# Side-chain replacements in an antibody against an Rrf2 family regulator

The surface covered by this antibody was largely helical, with charged side chains lying beside a hydrophobic patch. It belonged to an Rrf2 family transcriptional regulator from Calditrichota, shown here as a sequence that may represent only one domain. All structures and binding effects below were computed, and none was measured.

Target sequence: MQLSMLGEYSLRAMLFLANEKDGTIVRISDIADEWDIPEKFLRKIIPMLNNAGLIQTIRGKNGGVRLAKNAEMITPLHILEAVEGEYVLHRCFIDNKLCQRSSWCAMHIFWRETQQKFKELLSSKTLLQLVEEIRESKRHLKQSARTISEMSVED

Starting antibody Fv, with heavy (VH) and light (VL) domains: VH: QVQLQQPGAELVRPGASVKLSCKASGYSSRLGNVNWFKQRPDQGLEWIGRIGSHFEFTHYNQKFKDKAILTVDRSSSTAYMQLSSLTSEDSAVYYCTRRWTGEDSGYPLLYWGQGTSVTVSS VL: DVVMTQTPLSLPVSLGDQASISCRSSQTVLDDDGNNLLHWYLQKPGQSPKLLIYKASNRFSGVPDRFSGSGSGTDFTLKISRVEAEDLGVYFCSQFNDDQYTFGGGTKLEIK

Predicted starting complex, target first:
Amino acid sequence: MQLSMLGEYSLRAMLFLANEKDGTIVRISDIADEWDIPEKFLRKIIPMLNNAGLIQTIRGKNGGVRLAKNAEMITPLHILEAVEGEYVLHRCFIDNKLCQRSSWCAMHIFWRETQQKFKELLSSKTLLQLVEEIRESKRHLKQSARTISEMSVED
Amino acid sequence: QVQLQQPGAELVRPGASVKLSCKASGYSSRLGNVNWFKQRPDQGLEWIGRIGSHFEFTHYNQKFKDKAILTVDRSSSTAYMQLSSLTSEDSAVYYCTRRWTGEDSGYPLLYWGQGTSVTVSS
Amino acid sequence: DVVMTQTPLSLPVSLGDQASISCRSSQTVLDDDGNNLLHWYLQKPGQSPKLLIYKASNRFSGVPDRFSGSGSGTDFTLKISRVEAEDLGVYFCSQFNDDQYTFGGGTKLEIK
């Protein structure tokens, strides 16, 4: 299973915004630069995130984007569904008419449970938790690299 | 409008390490996504890697993954590259750069530091 | 794994001559939108490279119109219609693809 480019770039953009102080307005070009996202593609994503109520767009000379909700209230599932739509793992869930056996089919029950667990995993962390985990991971890498570098300087 | 400042020269011994700095200044103090290049005399430019200043994610040329460590200090708008286990092959000019991210630019490297000349001699 | 090959390695000229520098990539430099992600730089002695041409044919701001770029896909050319003393130095082509930069080996433009 692989995220689409819309999903991947949307998660990256939202992580950038969540790493700013609350209320910070960020230029779209700064997000694109940090994550190596084509700016045109990012500008396609922005309306989708805005329509889902995840970001606010601000016009003008000092304009840009910011989070519309607290990062504690946003999950990867919210972001992915905003740009890709509701995840459906099996065609029986697209339209009940496609699978007339849905109420008694063991395969239908299996895929329903699997789909629910997949959505639960995507909701298991908030955007804020993800940002803090990235920050903590980078602090540990810096400490380890500094120690190793200091040892290697002695030849 | 971004200026990248690098020290002019470093003289180091074989086997040692050196930490090269790249300080951003000018209109925008945001360090951005900093790329590093190596240029030996009469040679082309080799991409070493890049670091995004916001989350400090690094991307390395595989050739340099065991040679270079990229870091940033966001509070001072300074990017760093540490080169380890230096040999004569590491004697070169090292540039930090930022790309132009303007609409449909194609990401050319617009902003260059003046380069740091590293000389490894015994 | 893109290889950028420049020819010639050295280009002696007289002032006022036309100069032509070739760059060939081992793979297409086209992006999904049909843009050639190929850029040209000039490095004068003791200086860092300066951007001249981006996306194969677009002159960067302040670059004289005697510089022109052309080509598509894998074969690119930089032309200088009338070489001036300030044009001397080493010319590089580069590509940007998948977050990686690759430079050609350079072409030194010098006086005969």

Residues are numbered sequentially along each chain, without an antibody numbering scheme. Antibody residues are labelled heavy or light. Each variant was made from, and compared with, the current lead, which was initially the starting design.

## 1. Heavy Arg99 to Gly

Replacing heavy Arg99 with Gly was expected to weaken binding greatly. From CDR-H3, the arginine had formed salt bridges with target Asp33 and Asp36 and a hydrogen bond to the backbone of target Asp33. The variant could not be placed reliably on the target. Glycine has no side chain, so the replacement probably removed an important positive anchor for this acidic stretch. It was discarded.

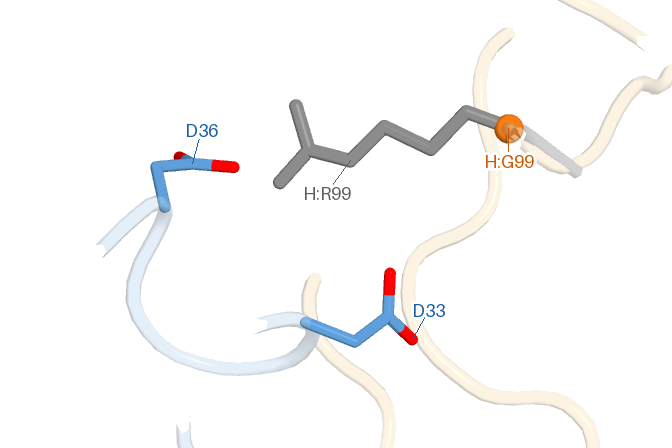
Heavy Arg99 to Gly, laid onto the earlier design's pose near target Asp33 and Asp36, with the old side chain gray, the new residue orange and target residues blue. Dashes in these pictures mark polar contacts in a single prediction; a bond that most other predictions lack is treated as absent in the text.

## 2. Heavy Gly52 to Leu

Changing heavy Gly52 to Leu left the predicted affinity about the same. This CDR-H2 glycine had only grazed target Glu34, whereas leucine lay against both Glu34 and Asp36 of the target. Nearby, heavy His54 lost its hydrogen bonds to target Asn19. There was evidently room for a larger side chain, but a hydrocarbon offers little to carboxylates, and the lost bonds may have cancelled any gain. The current lead was retained.

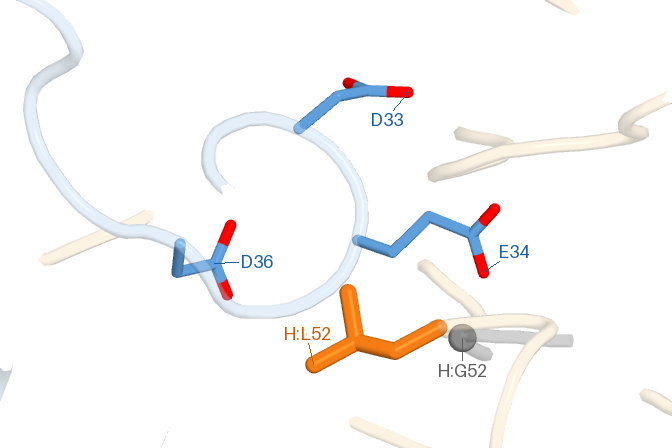
Heavy Gly52 to Leu, with target Asp33, Glu34 and Asp36.

## 3. Heavy Glu56 to Gln

In the model, heavy Glu56 to Gln seemed to matter little for binding. The CDR-H2 glutamate had made a salt bridge with target Lys142 and used its backbone to hydrogen-bond with target Lys138. Glutamine kept the backbone bond, rested against target Lys138 and exchanged the salt bridge for a hydrogen bond. A neutral polar group of similar size therefore appeared sufficient. The replacement was not adopted.

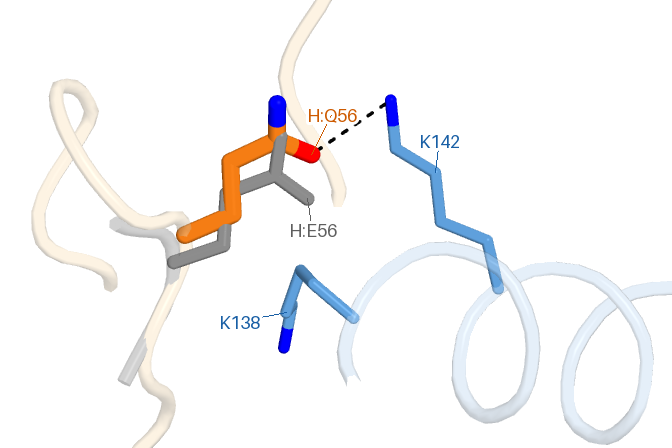
Heavy Glu56 to Gln, with target Lys138 and Lys142.

## 4. Heavy Glu56 to Tyr

Replacing heavy Glu56 with Tyr was expected to weaken binding. No dependable bound structure emerged to show what became of the bonds to target Lys138 and Lys142. Because glutamine had been tolerated, loss of charge alone was an unlikely cause. More plausibly, the bulky, rigid ring fitted poorly where a flexible polar side chain had served. Glutamate stayed.

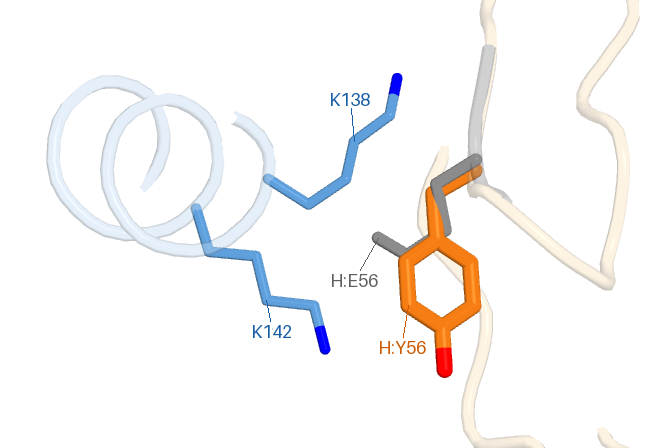
Heavy Glu56 to Tyr, with target Lys138 and Lys142.

## 5. Heavy Arg50 to Tyr

Changing heavy Arg50 to Tyr lowered the predicted affinity. This CDR-H2 arginine had formed a salt bridge with target Asp36. Tyrosine can donate a hydrogen bond but cannot supply a positive charge, which may explain the decline, although the variant's binding geometry was too uncertain to confirm this. The current lead stood.

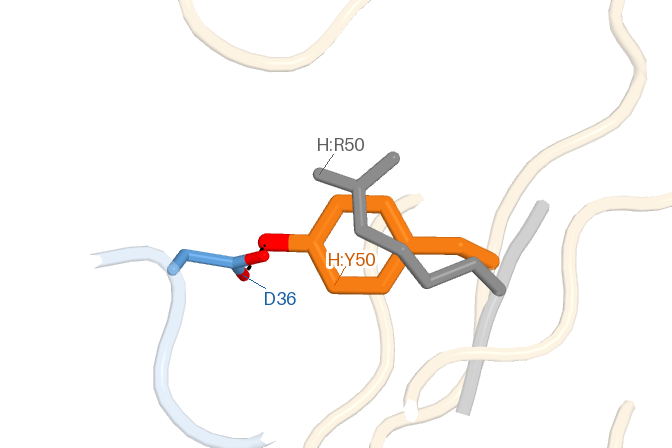
Heavy Arg50 to Tyr, with target Asp36.

## 6. Heavy Phe55 to Trp

Heavy Phe55 to Trp seemed to hurt the modelled binding. The CDR-H2 phenylalanine had nestled among target Leu15, Phe16, Asn19, Trp35 and Ile134, with its backbone hydrogen-bonded to target Glu34. The variant gave no trustworthy arrangement. Tryptophan is also aromatic, but its larger ring system may not have fitted this mostly hydrophobic site. Phenylalanine was kept.

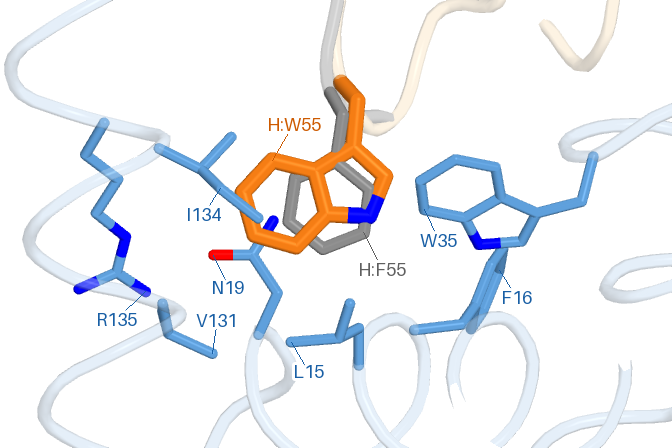
Heavy Phe55 to Trp, with target Leu15, Phe16, Asn19, Trp35, Val131, Ile134 and Arg135.

## 7. Heavy Arg50 to Pro

Replacing heavy Arg50 with Pro was expected to weaken binding, and the position of the antibody was again uncertain. Like tyrosine, proline could not reproduce the salt bridge to target Asp36, so the missing charge was the simplest shared explanation. Proline may also have strained the local backbone. The variant was set aside.

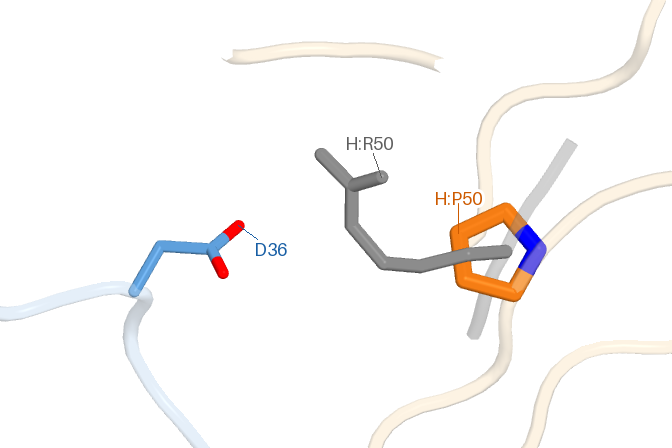
Heavy Arg50 to Pro, with target Asp36.

## 8. Heavy His54 to Phe

Changing heavy His54 to Phe reduced the predicted affinity. In CDR-H2, the histidine had lain against target Phe16, Asn19 and Glu34, hydrogen-bonding to target Asn19 and Glu20 through its side chain and to target Asn19 and Glu34 through its backbone. No reliable complex was obtained for the variant. Phenylalanine retains a ring but lacks polar atoms, suggesting that side-chain hydrogen bonding mattered here. The current lead was unchanged.

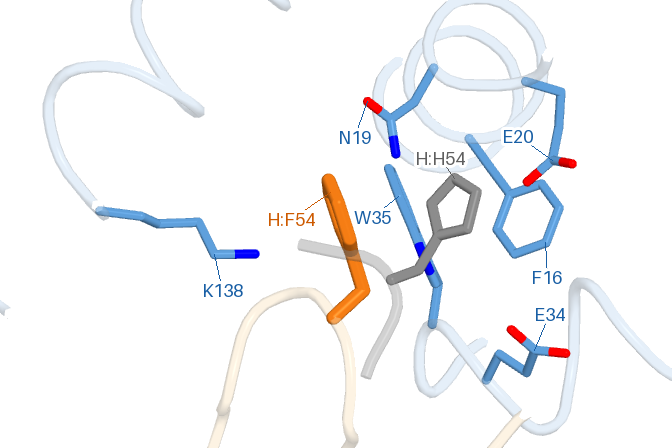
Heavy His54 to Phe, with target Phe16, Asn19, Glu20, Glu34, Trp35 and Lys138.

## 9. Heavy Gly52 to Lys

Heavy Gly52 to Lys seemed to help binding in the model. Where glycine had scarcely reached the target, lysine lay along target Glu34, hydrogen-bonded to the backbone of target Asp33 and formed a salt bridge with target Asp36. Leucine had occupied this position without benefit, so the charged amino group was the likely advantage.

The antibody also shifted. New contacts included heavy Tyr27 with target Asn62 and heavy Arg74 with the backbone of target Asn19, while heavy Phe55 and Phe57 lost touch with target Leu15 and Ile134, respectively. This variant became the current lead.

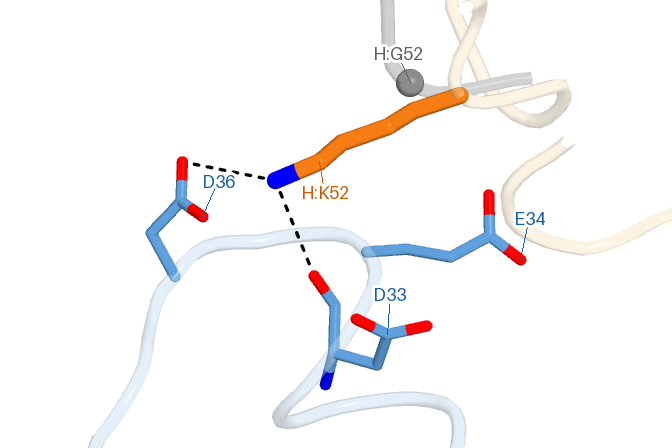
Heavy Gly52 to Lys, with target Asp33, Glu34 and Asp36.

## 10. Heavy Tyr107 to Phe

Replacing heavy Tyr107 with Phe was expected to improve binding. In the current lead, this CDR-H3 tyrosine only brushed target Asp33. Phenylalanine settled against target Asp36 as the antibody moved again. Heavy Asn33 regained a backbone hydrogen bond to target Asp33, and heavy Lys52 gained a bond to the backbone of target Glu34, though heavy Tyr27 left target Asn62.

Removing the hydroxyl may have let the ring sit closer, but the rearrangement made the cause hard to assign. The new current lead carried both heavy Lys52 and Phe107.

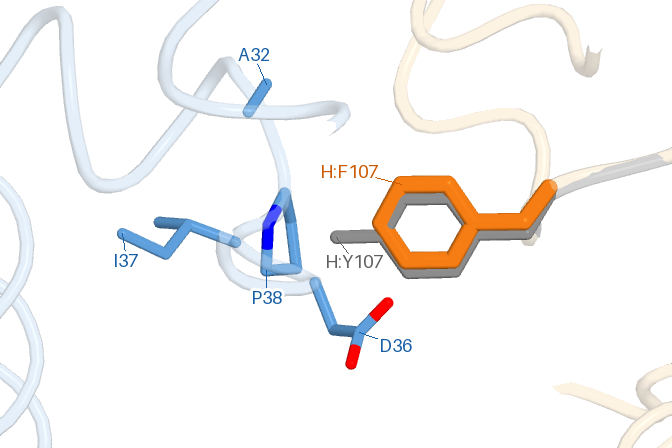
Heavy Tyr107 to Phe, with the old binder laid onto the new pose beside target Ala32, Asp36, Ile37 and Pro38.

## 11. Heavy Asn33 to His

Changing heavy Asn33 to His lowered the predicted affinity. This CDR-H1 asparagine had rested against target Asp33 and bonded to it through its own backbone. Histidine instead hydrogen-bonded to the backbone of target Asp33 and Glu34 and pressed against the latter. Meanwhile, heavy Lys52 lost its contacts with target Glu34, and heavy His54 lost a bond to the backbone of target Phe16. The ring probably crowded out useful neighbours, and it was not retained.

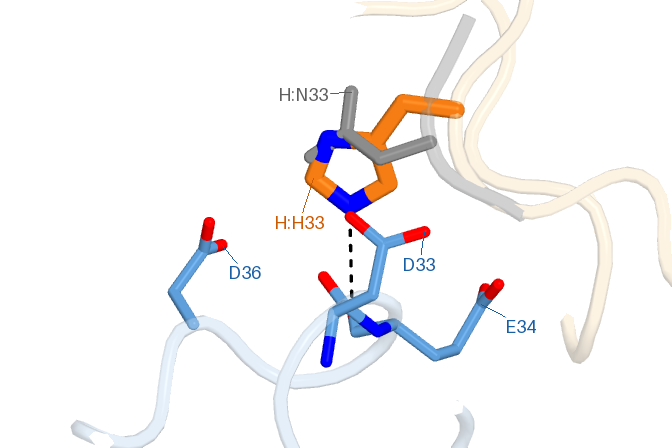
Heavy Asn33 to His, with target Asp33, Glu34 and Asp36.

## 12. Heavy Ser53 to Arg

Heavy Ser53 to Arg seemed to hurt the modelled binding severely. The CDR-H2 serine had made only slight contact with target Glu34. Arginine gained a salt bridge to target Glu20 and a backbone hydrogen bond to target Glu34. However, heavy His54 lost hydrogen bonds to target Phe16 and Asn19, and heavy Arg30 no longer lay against target Asp30. Accommodating the long side chain apparently cost more than its charge earned. Serine remained.

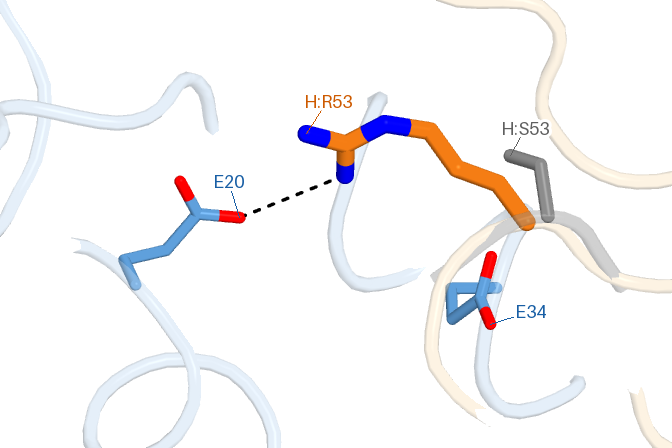
Heavy Ser53 to Arg, with target Glu20 and Glu34.

## 13. Heavy Phe107 to Val

Replacing heavy Phe107 with Val was expected to weaken binding greatly. Phenylalanine had reached target Asp36, but valine made no lasting contact with the target. The antibody shifted, and heavy Asn33 lost its hold on target Asp33. Hydrophobic character alone was thus insufficient, and the reach and flat shape of the ring probably supported the bound arrangement. The current lead kept phenylalanine.

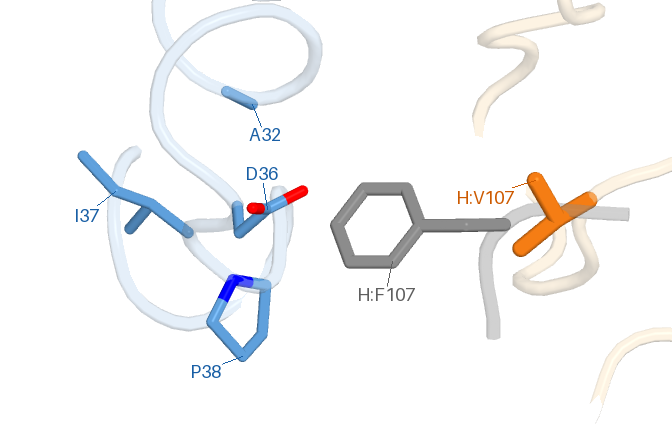
Heavy Phe107 to Val, with target Ala32, Asp36, Ile37 and Pro38.

## 14. Light Asp99 to Thr

Changing light Asp99 to Thr left the predicted affinity essentially unchanged. The CDR-L3 aspartate had sat near the like charge of target Asp36. Threonine removed that pairing but formed no persistent contact of its own. Elsewhere, heavy Lys52 lost its bond to the backbone of target Glu34, and heavy Phe57 parted from target Trp35. Either the repulsion was mild or these losses offset its relief. The replacement was not carried forward.

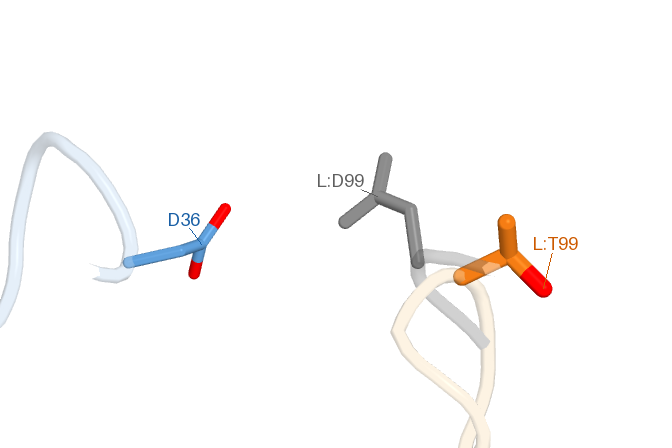
Light Asp99 to Thr, with target Asp36.

## 15. Heavy His54 to Asn

Heavy His54 to Asn seemed to help binding in the model. Asparagine preserved histidine's hydrogen bonds to target Glu20 and the backbone of target Phe16, along with its own backbone bonds to target Asn19 and Glu34. It gave up some packing and a side-chain bond to target Asn19, but gained a hydrogen bond to target Trp35.

The antibody shifted, and heavy Arg30 formed a salt bridge with target Glu34, while heavy Asn33 lost its backbone bond to target Asp33. Together with the phenylalanine result, this suggested that the position needed hydrogen-bonding groups more than a ring. The variant became the current lead.

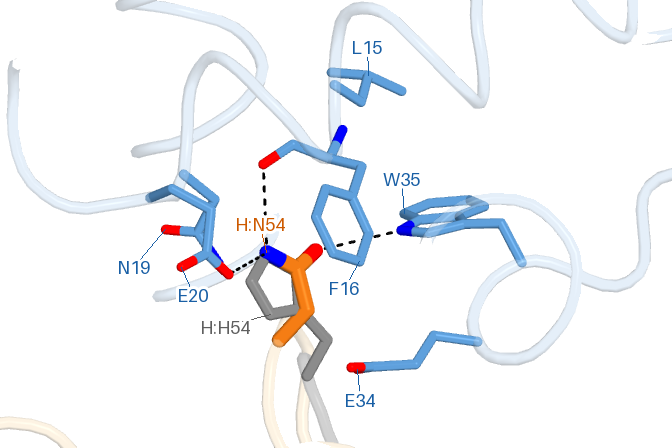
Heavy His54 to Asn, with target Leu15, Phe16, Asn19, Glu20, Glu34 and Trp35.

## The final design

The best design combined heavy Gly52 to Lys, Tyr107 to Phe and His54 to Asn. It was predicted to bind far better than the starting antibody, and its interface was modelled with confidence.

Final sequences: VH: QVQLQQPGAELVRPGASVKLSCKASGYSSRLGNVNWFKQRPDQGLEWIGRIKSNFEFTHYNQKFKDKAILTVDRSSSTAYMQLSSLTSEDSAVYYCTRRWTGEDSGFPLLYWGQGTSVTVSS VL: DVVMTQTPLSLPVSLGDQASISCRSSQTVLDDDGNNLLHWYLQKPGQSPKLLIYKASNRFSGVPDRFSGSGSGTDFTLKISRVEAEDLGVYFCSQFNDDQYTFGGGTKLEIK

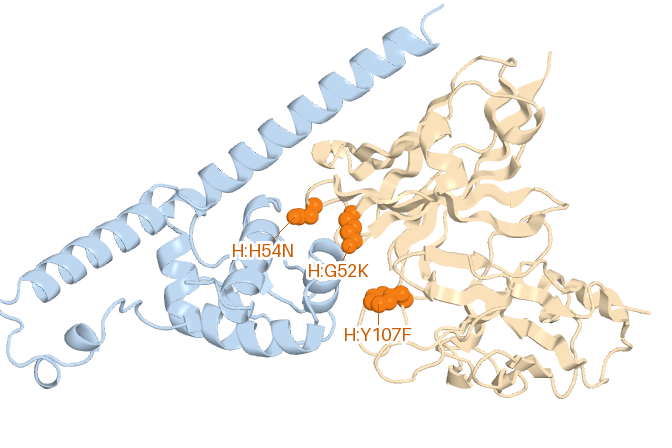
The final complex, with the target pale blue, the binder pale orange and side chains differing from the start shown as orange spheres.

## What this target wanted from a binder

The predictions favored an interface carried by the heavy chain, with positive charges facing the target's acidic residues. Heavy Lys52 paired with target Asp36, heavy Arg99 with target Asp33, heavy Arg98 with target Asp30, and heavy Arg30 with target Glu20 and Glu34. The last two positions were never varied.

Shape mattered alongside charge. The predictions favored a compact hydrogen-bonding side chain at heavy 54, phenylalanine at heavy 55 against the hydrophobic patch around target Trp35, and small polar residues at heavy 33 and 53. Heavy 56 accepted glutamate or glutamine beside target Lys142. Arginine at heavy 50 and phenylalanine at heavy 107 were also preferred when tested, although neither was among the final model's contacts.

The computed outcomes argued against removing heavy Arg50 or Arg99, shortening heavy Phe107, stripping polarity from heavy 54, or adding bulk at heavy 33, 53, 55 or 56. Even a new salt bridge came with weaker predicted binding when neighbouring hydrogen bonds were lost.